Nanobody design against an Anaerolineales HTH domain-containing protein

The starting design was a nanobody (VHH) that set all three of its CDR loops against an HTH domain-containing protein from an Anaerolineales bacterium.

Starting binder: EVQLVESGGGTVQPGGSLRLSCEVSGTDFSAALHGWDRQAPGKQRELVATIGVFGAAKYADSVKGRFAISRDKDKNTVYLEMNNLKPEDTAVYYCDVRWFVSALRRPRRSWGQGTQVTVSS

Target, possibly one domain of the protein: MFGNKKDKKQRLSSITQLIRGSLNGKSLLELANDLNVSPGTITKDMGVVEETTGFMLFEENGRYYWSEYNDN

Structure prediction before any mutation:
């Protein structure tokens, strides 16, 4: 069995892909259900995703979106 | 209407410190990305620091280890602590905010009027 670090890496990648593939964004609860983890685990994971993938994660009304477009 | 009001600029000697503040209104502060840009005379505006929705921070290489971005959600205020200031840090510093508009499927961005920081002997 692989360690928690490797499973966490796969979960973080899954979070990113789920948000990027969503036209209507994802809530923390939806992500928790999709990945069968607690909402608290998703909240912590989102912090790590933001830190490691940059500032392409955005929130509107409790939903999270991915955008590579930056209006500089 | 989004409004950004910067303060805390001034003149300091090399090695000195300043703390910039930016009060943000007209958007959902907790849902926005906040940052600081700067523009020196004759140079392009550059991103100095960014803080995200979950609190992650990113810095330009030229300021890493010397500058710290933070925020206070209760005061709708973003800060930039600047330490060990160098003449090269002389610039107008602009607070910026980015927020997502799902109907447009893209972020929008706004800047303040800027606050002058001068590092001179």
């Amino acid at each position: 069995m692989f360690g928690n670090k490797k499973d966490k890496k796969q979960r973080l990648s899954s979070i990113t892909q789920l948000i990027r593939g969503s036209l209507n964004g994802k809530s923390l609860l939806e992500l928790a259900n999709d990945l069968n983890v607690s909402p608290g685990t998703i909240t912590k994971d989102m912090g790590v995703v933001e830190e490691t993938t940059g500032f392409m994660l955005f929130e509107e009304n409790g939903r999270y979106y991915w955008s590579e477009y930056n209006d500089n | 209407e989004v409004q950004l009001v910067e303060s805390g600029g001034g003149t300091v000697q090399p090695g000195g410190s300043l703390r910039l503040s930016c009060e943000v209104s007209g958007t959902d502060f907790s849902a926005a990305l906040h940052g600081w840009d700067r523009q020196a005379p004759g140079k392009q505006r550059e991103l100095v620091a960014t803080i995200g929705v979950f609190g992650a921070a990113k810095y330009a290489d030229s300021v890493k280890g010397r500058f710290a971005i933070s925020r206070d959600k209760d005061k709708n205020t973003v800060y930039l602590e600047m330490n060990n200031l160098k003449p090269e840090d002389t610039a107008v510093y602009y607070c910026d905010v980015r927020w997502f508009v799902s109907a447009l499927r893209r972020p929008r961005r706004s800047w303040g009027q800027g606050t002058q920081v001068t590092v001179s002997s």

Numbering is sequential along each chain rather than by an antibody scheme, and residues belong to the binder unless marked as the target's. In CDR2, the backbone of positions 53 to 56 hydrogen-bonded to target E50, while F54 lay against the helix carrying it. L33 in CDR1, with F100 and P107 in CDR3, gathered around target F58, and S102 hydrogen-bonded to target E60 on the same strand. All structures were predicted, and every effect came from comparing computed interfaces, with nothing measured.

1. The variant with L to I at position 33 and R to L at position 108 was predicted to bind more strongly than the starting design. I33 kept the contact with target F58 but lost target F55, and neither residue at 108 touched the target consistently. The contacts did not explain the gain. Both changes entered the parent sequence, the best design so far, on which each new variant was built.

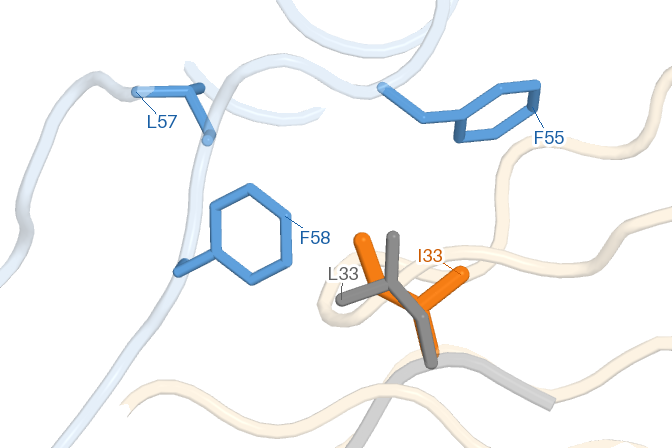
L to I at position 33, with the old side chain gray, the new one orange and target F55, L57 and F58 blue. The close-ups each come from a single predicted structure, whose polar contacts are dashed; a bond that most other predictions lack is treated as absent in the text.

2. In the modelling, F to L at position 100 with S to R at position 102 appeared to compromise binding. The smaller L100 no longer reached target S67. R102 formed a salt bridge with target E60 and a hydrogen bond to target Y65, replacing serine's hydrogen bonds to that glutamate. R106 and P107 also lost target Y69, suggesting that CDR3 sat less well despite the new charge pair. Neither change was kept.

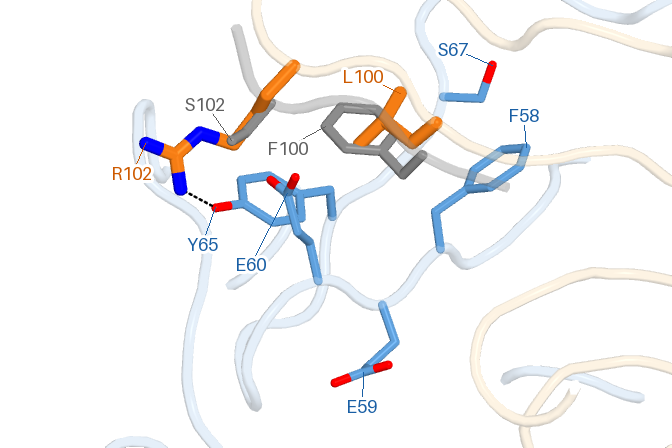
F to L at position 100 and S to R at position 102, with target F58, E60, Y65 and S67.

3. With G to N at position 52 and S to D at position 102, predicted affinity fell sharply. The variant could not be placed reliably, so its contacts were unknown. G52 had only grazed target E50 and F55, whereas S102 had bonded to target E60. An aspartate there may have repelled the glutamate, although the two changes were not separated.

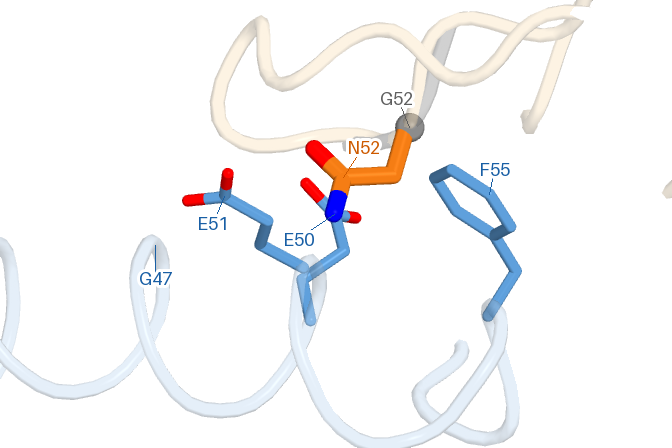
G to N at position 52, laid onto the parent's pose beside target E50, E51 and F55.

4. The variant with A to S at position 31 was expected to bind on par with the parent sequence. Serine kept alanine's contact with target E59 and added a hydrogen bond to it. Such a bond may only repay the cost of taking both groups away from water. Alanine stayed.

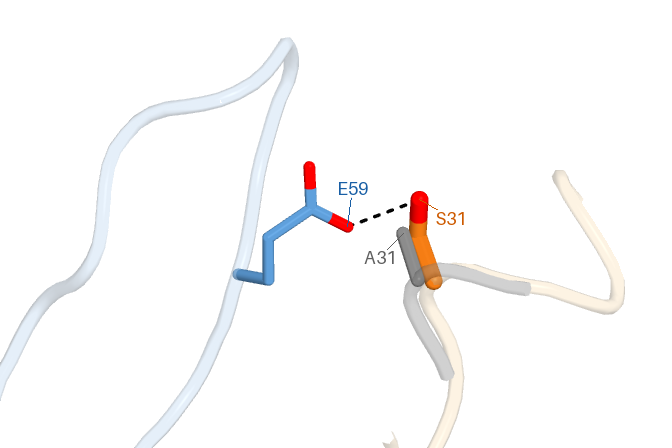
A to S at position 31, beside target E59.

5. According to the prediction, G to A at position 52, V to I at position 53 and A to L at position 57 together boosted binding. A52 rested on target E50 and F55, which glycine had only brushed. I53 kept its backbone bond to target E50 and reached target F58 and E59, while position 57 remained marginal. Fuller nonpolar packing in CDR2 was the likely benefit, and all three changes were carried forward.

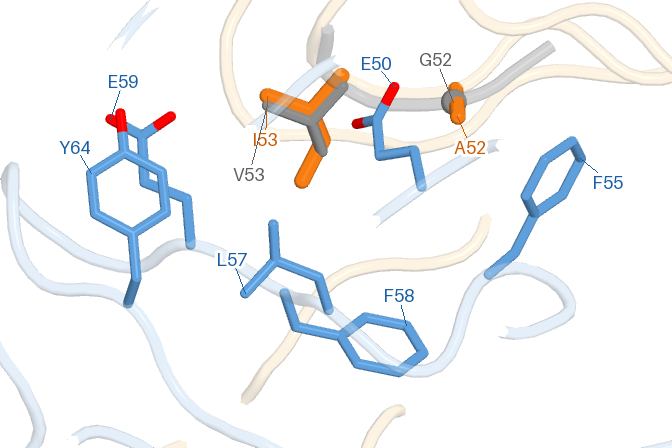
G to A at position 52 and V to I at position 53, with target E50, F55, F58 and E59.

6. After I to L at position 53 and P to V at position 107, computed affinity decreased. L53 added target Y64, but V107 lost proline's contact with target Y69, and T50, A52 and A56 all came off target F55. Either the altered branching in CDR2 or the loss of proline's rigid ring could have shifted the fit. The pair was dropped.

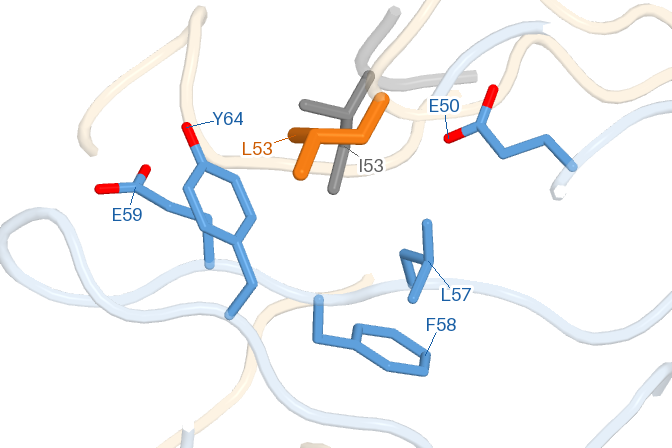
I to L at position 53, with target E50, F58, E59 and Y64.

7. The variant with V to K at position 101 was predicted to match the parent sequence. Both side chains only skimmed target E60, so the added positive charge found no salt bridge. R106 lost a hydrogen bond to target Y69 at no evident cost, and valine was retained.

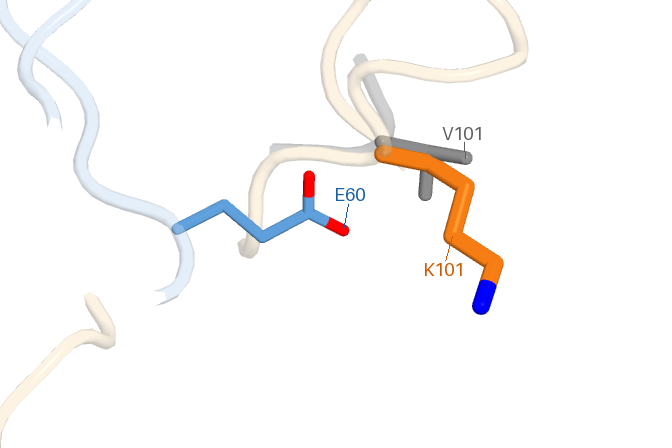
V to K at position 101, near target E60.

8. In the modelling, T to D at position 50, F to I at position 54 and L to A at position 108 appeared to compromise binding severely. No dependable pose emerged. F54 had covered target T43, M46, E50, L57 and Y64, a patch that isoleucine probably could not fill. Aspartate also put a charge where T50 had met target F55, while L108 had hardly touched the target. No single change could be blamed.

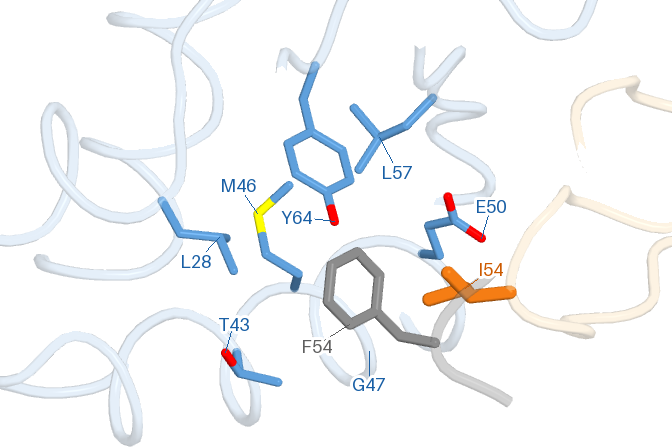
F to I at position 54, with target T43, M46, E50, L57 and Y64.

9. With A to W at position 52, predicted affinity increased. The indole kept alanine's contacts with target E50 and F55 and extended over target G54 and M56. I33 gained target M56, and I53 gained target L57 and Y64, although T50, A56 and K58 left target F55. A broad ring covering this target loop apparently outweighed those losses, and W52 joined the parent sequence.

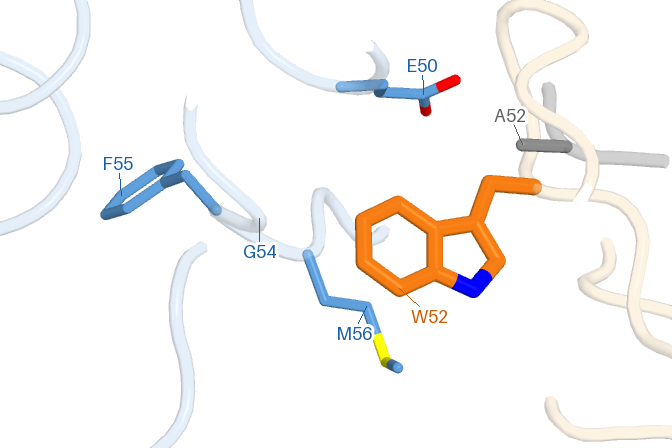
A to W at position 52, with target E50, G54, F55 and M56.

10. The variant with G to S at position 55 was expected to bind about as well as the parent sequence. Either residue bonded to target E50 through its backbone, and the serine side chain added no contact, which probably explained the tie. Glycine stayed.

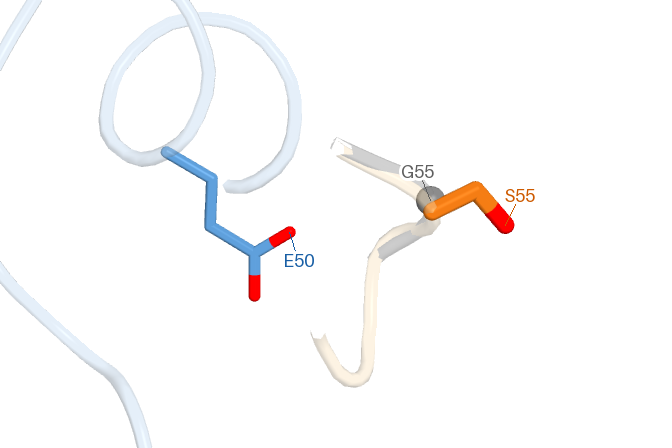
G to S at position 55, beside target E50.

11. According to the prediction, F to Y at position 100, R to K at position 105 and R to G at position 106 greatly weakened binding. The variant had no trustworthy placement. In the parent sequence, F100 had met target F58 and Y65, R105 target L23, and R106 target Y69. A hydroxyl in the aromatic cluster or a loop loosened by glycine might have been responsible, but neither was tested alone.

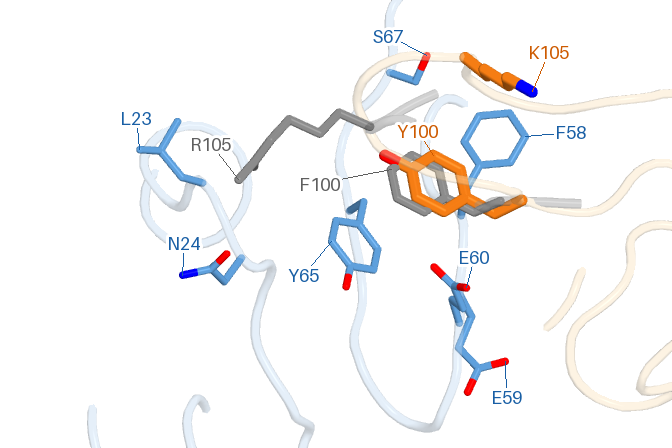
F to Y at position 100 and R to K at position 105, with target L23, F58 and Y65.

12. After S to T at position 102, computed affinity decreased. Threonine kept both hydrogen bonds to target E60, but traded serine's packing against target Y65 for a hydrogen bond. R98 also lost its bond to the backbone of target N70. The extra methyl group may have crowded a close fit, so serine remained.

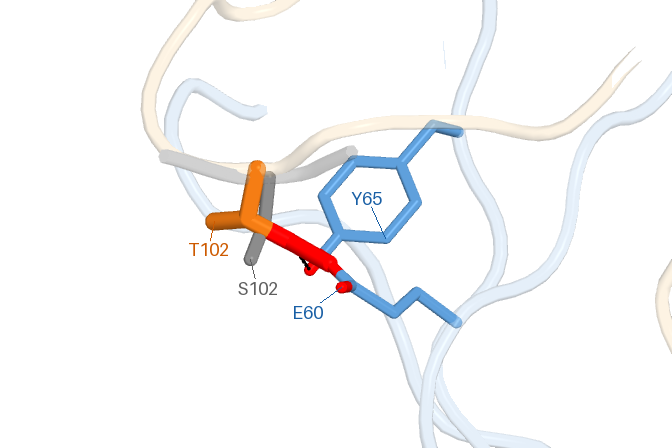
S to T at position 102, with target E60 and Y65.

13. The variant with G to P at position 55, L to R at position 57 and F to R at position 100 was predicted to bind far more weakly than the parent sequence. Its pose was too uncertain to interpret. Proline lacks the amide hydrogen that G55 presumably offered target E50, and arginine put a charge where F100 had lain against target F58 and Y65. Either seemed a likelier cause than replacing the peripheral L57.

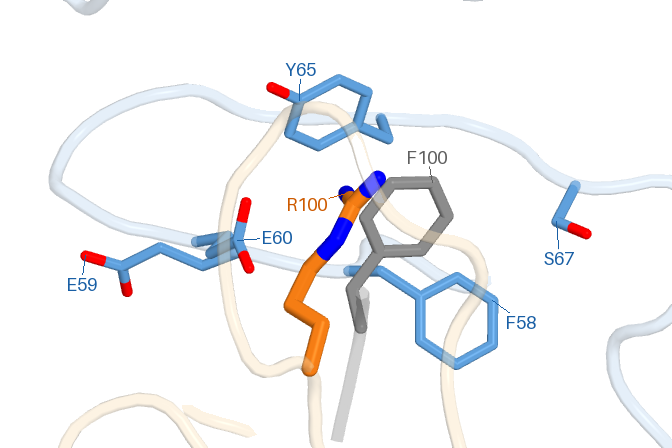
F to R at position 100, laid onto the parent's pose beside target F58, E60 and Y65.

14. In the modelling, A to Y at position 31 with R to Q at position 98 appeared to reduce binding. Tyrosine touched only target E59, as alanine had. Q98 met target F58 but gave up arginine's contact with target M56 and its bond to the backbone of target N70. The shorter reach may have mattered, and new hydrogen bonds from K58 and R109 did not rescue the pair.

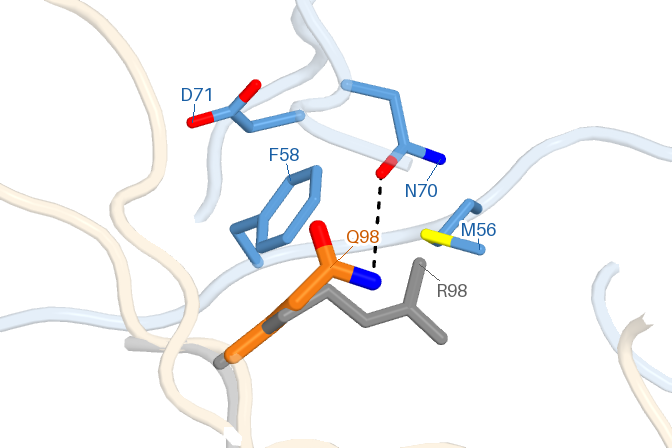
R to Q at position 98, with target M56, F58 and N70.

15. With A to S at position 56, R to K at position 105 and R to A at position 106, predicted affinity declined. S56 added hydrogen bonds to target E50 and E51. However, K105 kept only the backbone bond to target L23, A106 lost target Y69, and W52 came off target F55. The added polar bonds apparently did not make up for the lost packing.

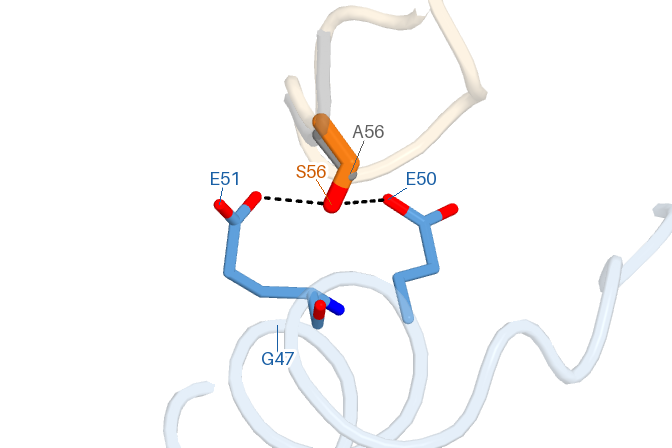
A to S at position 56, with target G47, E50 and E51.

16. The variant with F to W at position 100 was expected to bind on par with the parent sequence. Tryptophan held target F58 and Y65 and added target E60, W66 and S67. Meanwhile S102 lost its backbone bond to target E60, R105 its packing on target L23, and P107 its contact with target Y69. Gains and losses seemed to cancel, and phenylalanine stayed.

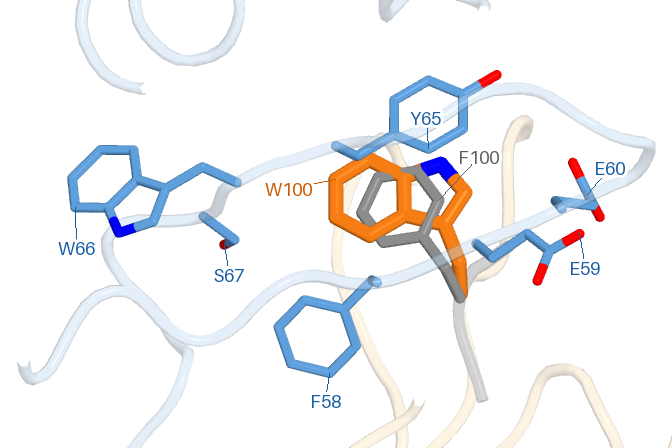
F to W at position 100, with target F58, E60, Y65, W66 and S67.

17. According to the prediction, R to M at position 105 was neutral. Methionine gave up arginine's hydrogen bond and packing at target L23 and settled against target Y65 instead. This suggested that the position did not need a positive charge, though the change was not adopted.

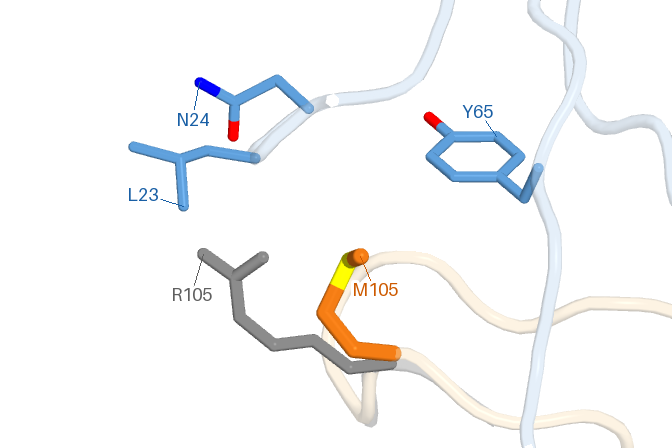
R to M at position 105, with target L23, N24 and Y65.

18. After A to M at position 31, A to S at position 56 and P to T at position 107, computed affinity dropped steeply. No reliable complex was obtained. A31 had touched target E59, A56 target E50 and E51, and P107 target F58, S67 and Y69. Since S56 had allowed a pose in variant 15, the lost proline ring or the bulkier M31 was the more plausible cause.

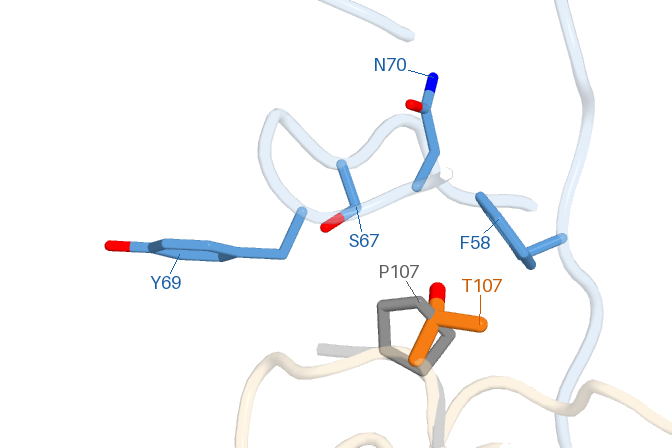
P to T at position 107, laid onto the parent's pose beside target F58, S67 and Y69.

The best design was variant 9, which differed from the start by I33, W52, I53, L57 and L108. It had a confidently modelled interface and was predicted to bind far better than the starting design.

Final binder: EVQLVESGGGTVQPGGSLRLSCEVSGTDFSAAIHGWDRQAPGKQRELVATIWIFGALKYADSVKGRFAISRDKDKNTVYLEMNNLKPEDTAVYYCDVRWFVSALRRPLRSWGQGTQVTVSS

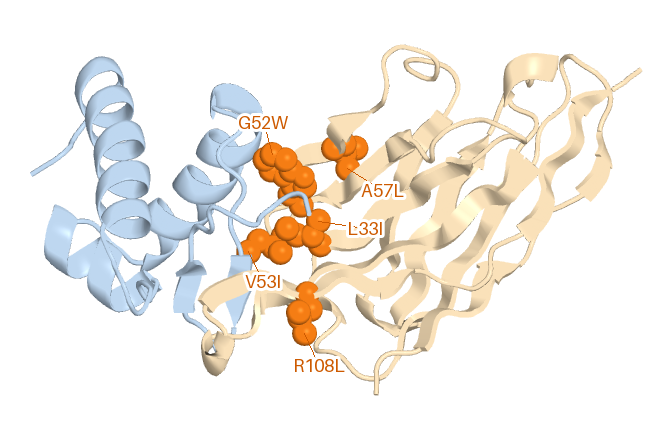
The final complex, with the target pale blue, the binder pale orange and the side chains that differ from the start as orange spheres.

The predictions favored a binder that holds target E50 with the backbone of positions 53 to 56 and surrounds it with nonpolar side chains. Tryptophan at 52, spread over target G54 to M56, was the only gain traced to a single change. Isoleucine at 53 and phenylalanine at 54 completed that surface, while position 55 accepted glycine or serine. Around target F58 and Y65, the favored arrangement had I33, phenylalanine or tryptophan at 100, and P107, with a small serine at 102 bonding to target E60. R98 and R106 reached target N70 and Y69, respectively.

The predictions argued against larger residues at 102. Less certainly, because the changes came in groups, they disfavored aspartate at 50, proline at 55, leucine, arginine or tyrosine at 100, and replacing F54, R98, R106 or P107. Extra hydrogen bonds or positive charges near the target's glutamates brought no predicted gain in the variants tried, whereas fuller packing in CDR2 did.